Student: The target is a Cds6 C-terminal domain-containing protein from Gammaproteobacteria: MLRYCALILFLFMSGPLYASDACSGSTEEKLQCHSGEVKDFLRRWVRAWGDGDIDTYLSLYTTARSPREDLTSEEWIQHRRARIGPGKEIELNLKLESMGLEDSGIFDVIFMQQYRSAAFQDEVRKRLFLLRDGQELRIWKEEILP

The starting minibinder is: MEYDATIEKDPEDGEVYLVIRDGDEVVLRMKLTKSIDPSKPNVSYYYNDDGNLLAVAERKGNTVYLTEYIDQ

Tutor: Every structure and outcome here is a computer's prediction, not a laboratory measurement.

Student: The binder's Ile7 hydrogen-bonds through its backbone to target Ser35, and its Ala57 rests against target Glu28. Would Ile7Phe + Ala57Arg outcompete the starting design?

Tutor: No, it is predicted to lose. Phe7 drops the hydrogen bond and only grazes the target. Arg57 still meets target Glu28, but binder Lys34 and Ser44 lose their bonds to it. Either larger side chain may crowd the fit.

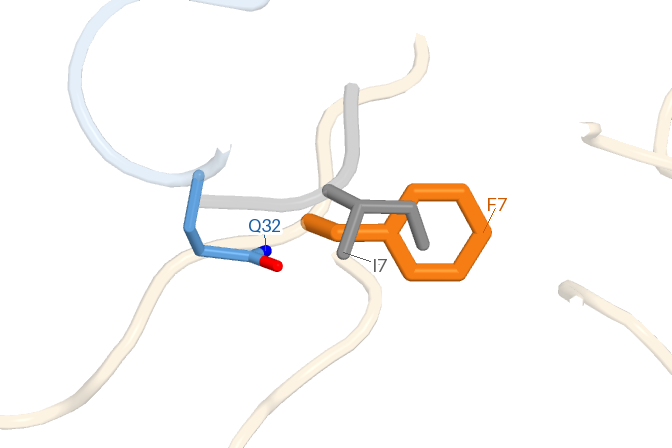
Ile7Phe near target Gln32, with the old side chain gray, the new one orange and target residues blue. Each close-up shows one of several predicted models, with close polar atoms joined by dashes; the discussion ignores those that don't recur across predictions.

Student: Binder Pro11 has no steady contact. Hypothetically, would Pro11Gln + Ala57Asn make binding worse or better?

Tutor: Worse, in the prediction. Gln11 just brushes the target. Asn57 hydrogen-bonds to target Glu28, but binder Lys34 again loses its salt bridge there, and binder Tyr65 its bond to target Asp108. Enlarging position 57 may disturb its neighbors, though neither variant isolates that.

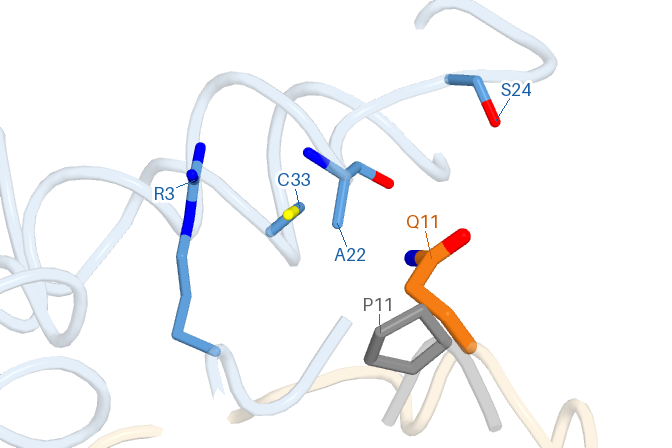
Pro11Gln with target Ala22, Ser24 and Cys33.

Student: Binder Lys9 lies against target Glu29 and Gln32, while Tyr65 touches target Gly100 and hydrogen-bonds to Asp108. Is Lys9Met + Tyr65Trp a gain or a loss?

Tutor: A predicted gain, so both mutations carry forward. Met9 keeps the old contacts, reaches target Cys33 and forms a backbone hydrogen bond with Gln32. Trp65 spreads over target Ser98, Met99, Gly100, Asp108, Ile110 and Arg127. Glycine has no side chain, which probably leaves room for the broad ring. The mutations' shares cannot be separated.

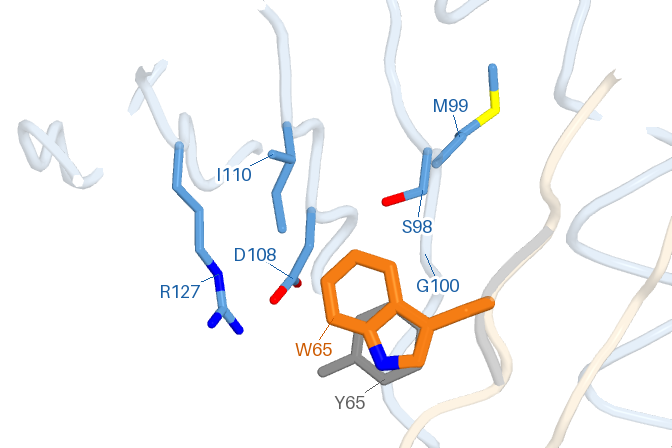
Tyr65Trp with target Ser98, Met99, Gly100, Asp108, Ile110 and Arg127.

Student: Binder Asp4 forms a salt bridge with target Arg43. Would Asp4Ile beat the best design so far?

Tutor: Plausibly not; they are modelled as evenly matched, so Asp4 stays. Ile4 leans on target Arg43 instead, and that packing may offset the lost charge pair.

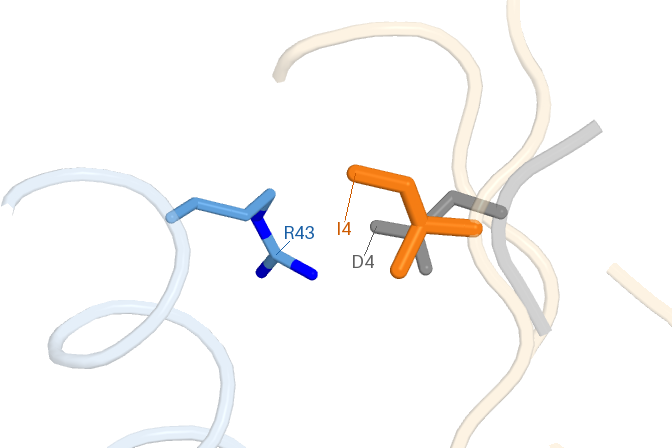
Asp4Ile beside target Arg43.

Student: Binder Ser44 hydrogen-bonds to target Glu28, and Tyr46 to both Glu28 and Gln32. Would Asp4Asn + Ser44Gly + Tyr46Phe help or hurt?

Tutor: Neither, by prediction, so none is kept. Asn4 hydrogen-bonds to target Arg43, Gly44 loses contact and Phe46 hardly reaches its former partners. The two hydroxyls seem dispensable, unless Asn4 compensates.

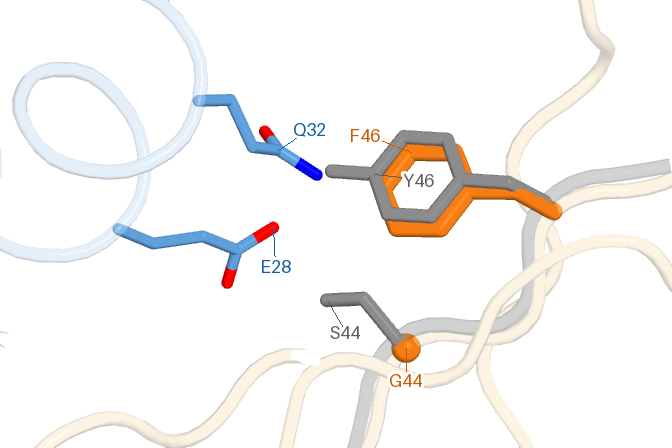
Tyr46Phe and Ser44Gly with target Glu28 and Gln32.

Student: Binder Glu8 skims target Gln32 and Ser35, Asn62 pairs backbones with target Asp103, and Glu68 forms a salt bridge with target Lys39. Is Glu8Ser + Asn62His + Glu68Phe a gain or a loss?

Tutor: A computed loss. Ser8 remains peripheral and His62 keeps the backbone bond. Phe68 trades the salt bridge for packing on target Leu96 and Met99, possibly a poor exchange, though it is not tested alone.

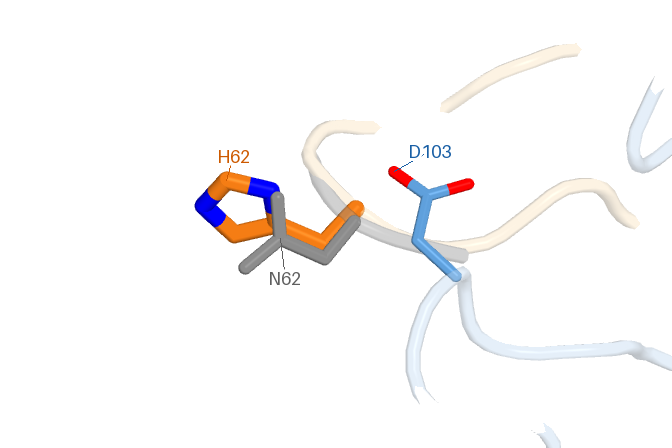
Asn62His beside target Asp103.

Student: Binder Asp4 and Glu8 are as before, and Glu12 has no steady contact. Would Asp4Leu + Glu8Leu + Glu12Lys outcompete the best design so far?

Tutor: Yes, it is predicted to, and all three are kept. Leu4 packs against target Lys39 and Arg43, Leu8 still only skims the surface, and Lys12 stays clear. Binder Arg21 gains a salt bridge with target Asp40. Shedding negative charge may suit this largely acidic site, but no single mutation can take the credit.

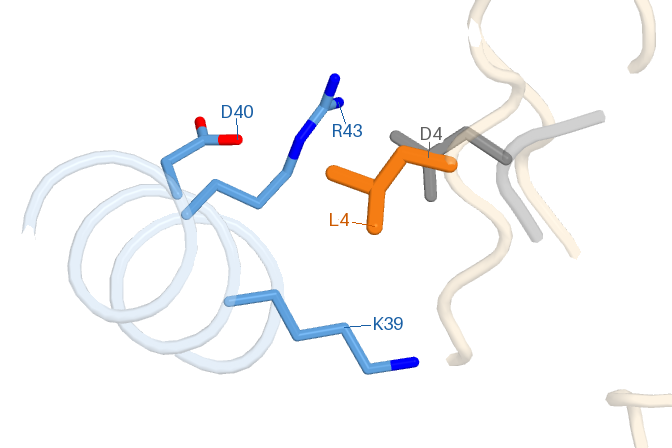
Asp4Leu with target Lys39, Asp40 and Arg43.

Student: Given that bridge to target Asp40, would Arg21Tyr make binding worse or better?

Tutor: Worse, as modelled. Tyr21 finds no steady partner, and binder Leu4 slips off target Lys39. A neutral ring cannot replace the charge pair, which likely helps hold this end in place.

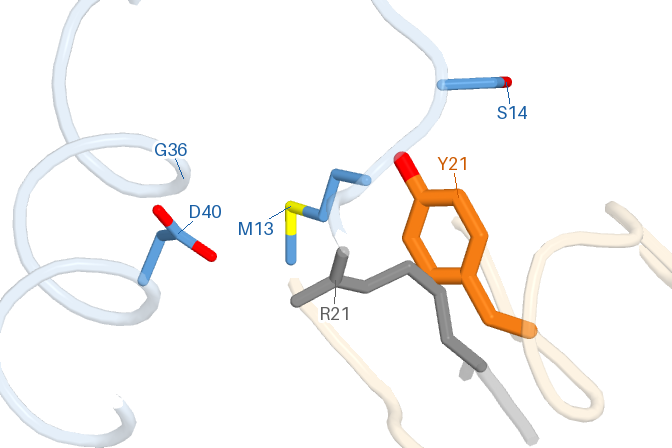
Arg21Tyr with target Met13, Ser14, Gly36 and Asp40.

Student: Binder Ile7 still has its backbone bond to target Ser35. Is Ile7Val a gain or a loss?

Tutor: A predicted gain, and Val7 carries forward. The bond is unchanged, so the contacts do not explain it. Valine suits strands, and its smaller size may let this one settle better.

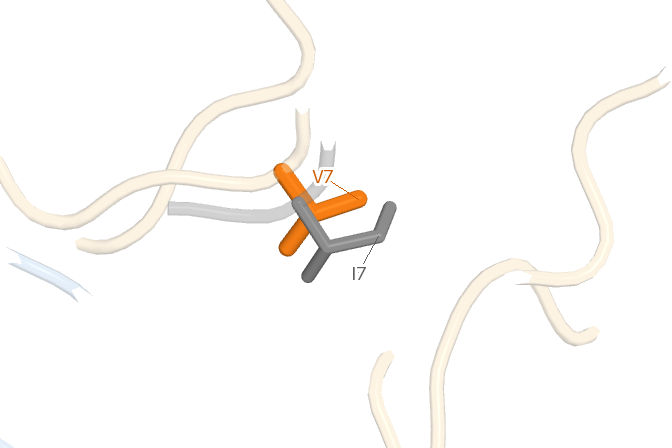
Ile7Val, with no target residue near enough to draw.

Student: Binder Met9 covers target Glu29, Gln32 and Cys33. Would Met9Phe beat the best design so far?

Tutor: No, it is expected to lose. Phe9 keeps the same partners and backbone bond, while binder Thr6 switches from packing on target Ser35 to hydrogen-bonding with it. That leaves the cause unclear; flexible methionine may simply fit more closely.

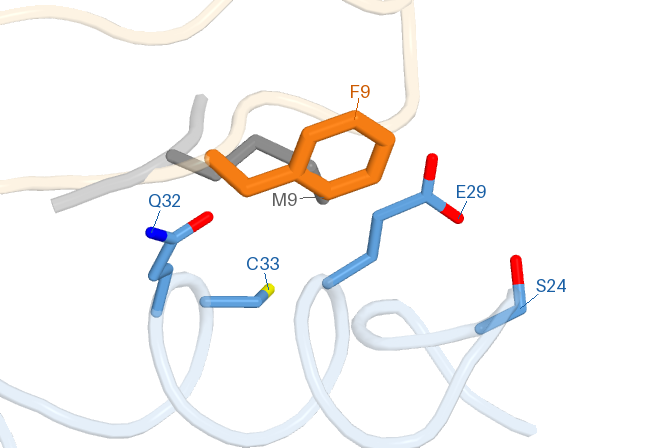
Met9Phe with target Ser24, Glu29, Gln32 and Cys33.

Student: Binder Val7 bonds to target Ser35, Lys12 has no steady contact, and Trp65 covers the patch around target Gly100. Would Val7Ile + Lys12Glu + Trp65Tyr help or hurt?

Tutor: It is predicted to hurt. Ile7 keeps the bond and Glu12 stays clear, but Tyr65 touches only target Gly100. The smaller footprint plausibly matters, although undoing the favorable Val7 could also account for the loss.

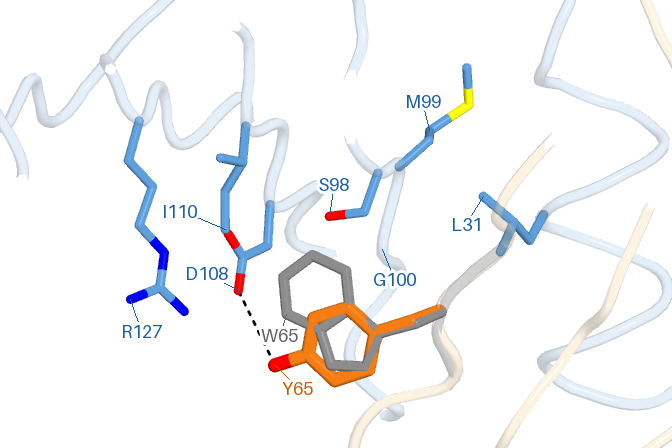
Trp65Tyr with target Ser98, Met99, Gly100, Asp108, Ile110 and Arg127.

Student: Neither binder Met30 nor Val43 steadily touches the target. Is Met30Gln + Val43Thr a gain or a loss?

Tutor: Seemingly a wash in the prediction, so neither is kept. Both polar replacements also stay off the interface.

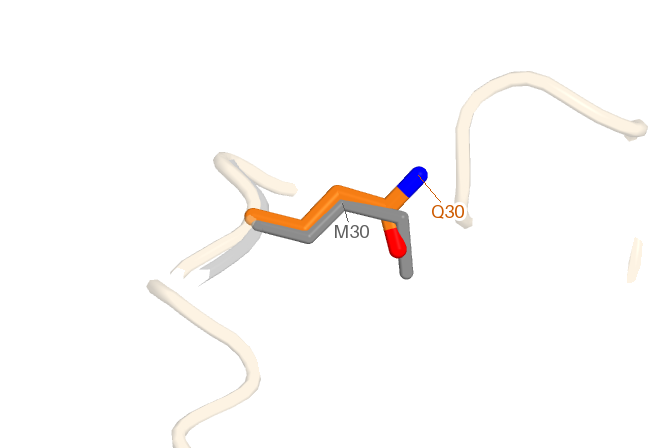
Met30Gln, with no target residue within drawing range.

Student: Would Met30Gln alone outcompete the best design so far?

Tutor: Plausibly not; their computed binding is about equal, and Met30 stays. Gln30 again makes no steady contact, so the earlier tie probably hides no opposing effects.

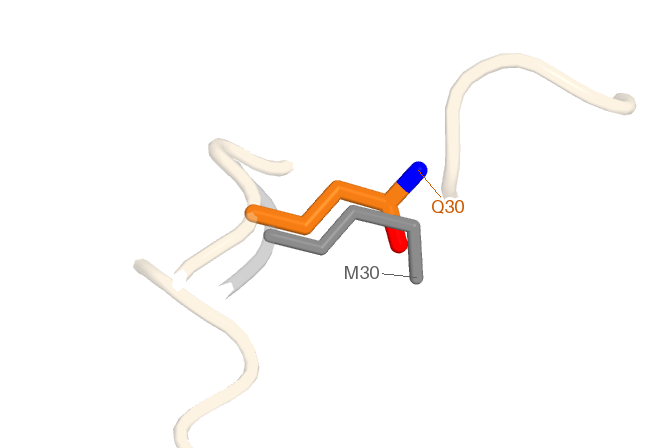
Met30Gln alone, with no target residue close enough to show.

Student: Binder Ala5 hydrogen-bonds through its backbone to target Lys39. Would Ala5Met make binding worse or better?

Tutor: Neither, as modelled, so Ala5 remains. Met5 keeps that bond, which needs no particular side chain. A new backbone bond from binder Leu66 to target Ser98 brings no evident benefit.

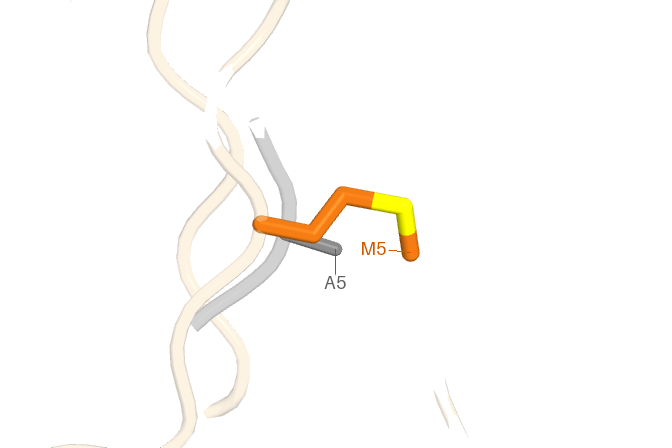
Ala5Met, with no target residue near enough to draw.

Student: Binder Arg59 forms a salt bridge with target Asp103, and Trp65 lies over target Gly100 and its neighbors. Is Arg59Glu + Trp65Leu a gain or a loss?

Tutor: A large predicted loss. The binder no longer has a reliable placement, so new contacts cannot be read. Glu59 would presumably repel target Asp103, and Leu65 would cover less surface than the ring. Either or both could be responsible.

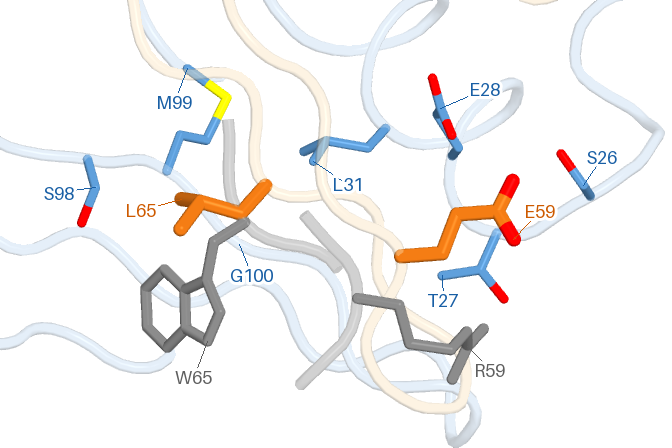
Trp65Leu and Arg59Glu laid onto the earlier design's pose, with target Thr27, Glu28, Leu31, Ser98, Met99 and Gly100.

Student: Binder Leu4 packs on target Lys39 and Arg43, Met9 on target Glu29, Gln32 and Cys33, and Asp24 on target Ala6. Would Leu4Trp + Met9Tyr + Asp24Glu beat the best design so far?

Tutor: Plausibly not; the prediction is a tie, so none is kept. Trp4 retains only target Arg43, Tyr9 keeps methionine's partners, and Glu24 loses contact. Binder Thr6 gains hydrogen bonds to target Ser35 and Lys39, and binder Leu8 reaches target Cys33, perhaps compensating. A ring at position 9 is therefore not always costly.

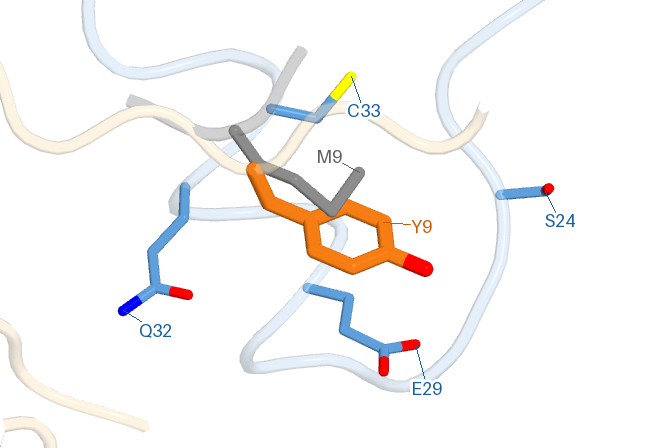
Met9Tyr with target Ser24, Glu29, Gln32 and Cys33.

Student: Binder Leu8 skims target Gln32 and Ser35, Asp24 touches target Ala6, and Glu25 has no steady contact. Would Leu8Phe + Asp24Tyr + Glu25Ser help or hurt?

Tutor: Neither, by prediction, and the design stays as it is. Phe8 packs on target Cys33, Tyr24 merely grazes target Phe10, and Ser25 stays clear. These positions seem tolerant, and removing more negative charge brings no clear gain here.

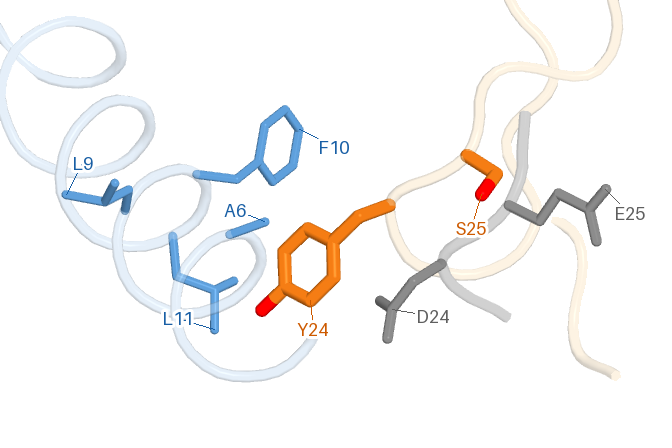
Asp24Tyr and Glu25Ser with target Ala6, Leu9, Phe10 and Leu11.

Student: Binder Asn62 pairs backbones with target Asp103. Val64 does so with target Leu101 and nestles against Thr27, Glu28 and Leu31. Is Asn62Arg + Val64Tyr a gain or a loss?

Tutor: A computed loss. Both backbone bonds survive, but Tyr64 loses target Leu31, and binder Lys34 loses its bridge to target Glu28. Tyrosine may be too bulky here, though Arg62 could contribute.

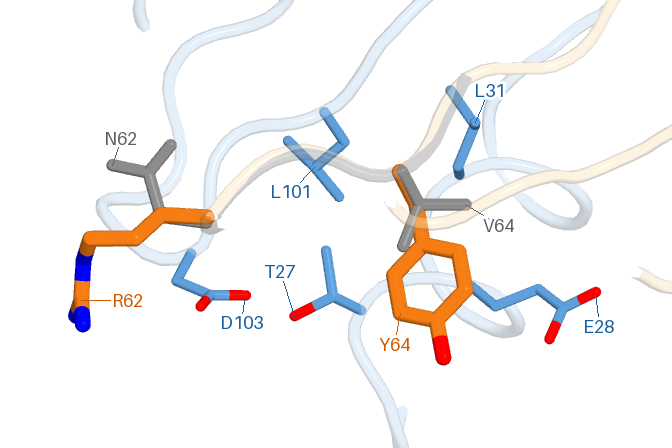
Val64Tyr and Asn62Arg with target Thr27, Glu28, Leu31, Leu101 and Asp103.

Student: Which design is best overall?

Tutor: The one carrying Asp4Leu + Ile7Val + Glu8Leu + Lys9Met + Glu12Lys + Tyr65Trp. It is predicted to bind far better than the start, with a confidently modelled interface: MEYLATVLMDPKDGEVYLVIRDGDEVVLRMKLTKSIDPSKPNVSYYYNDDGNLLAVAERKGNTVWLTEYIDQ

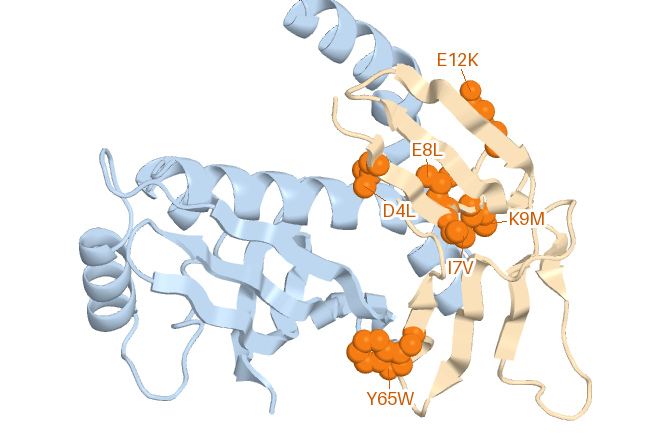
The final complex, with the target pale blue, the binder pale orange and side chains that differ from the start as orange spheres.

Student: What does this target want from a binder?

Tutor: The predictions favor two strands held by backbone hydrogen bonds. Binder positions 5, 7 and 9 follow the target helix at Lys39, Ser35 and Gln32, while binder positions 62, 64 and 66 pair with target Asp103, Leu101 and Met99.

Along those strands, the favored binder side chains are valine at 7, flexible methionine at 9, compact valine at 64 and broad tryptophan at 65, with leucine one workable choice at 4. Around them sit salt bridges from binder Arg21, Lys34, Arg59 and Glu68 to target Asp40, Glu28, Asp103 and Lys39, respectively, though only Arg21 is tested alone.

The clearest things to avoid are phenylalanine at binder position 9 and losing Arg21. From combined mutations, the predictions also disfavor bulk at 7, 57 or 64, removing Glu68 and, above all, an acid at 59 together with a smaller side chain at 65.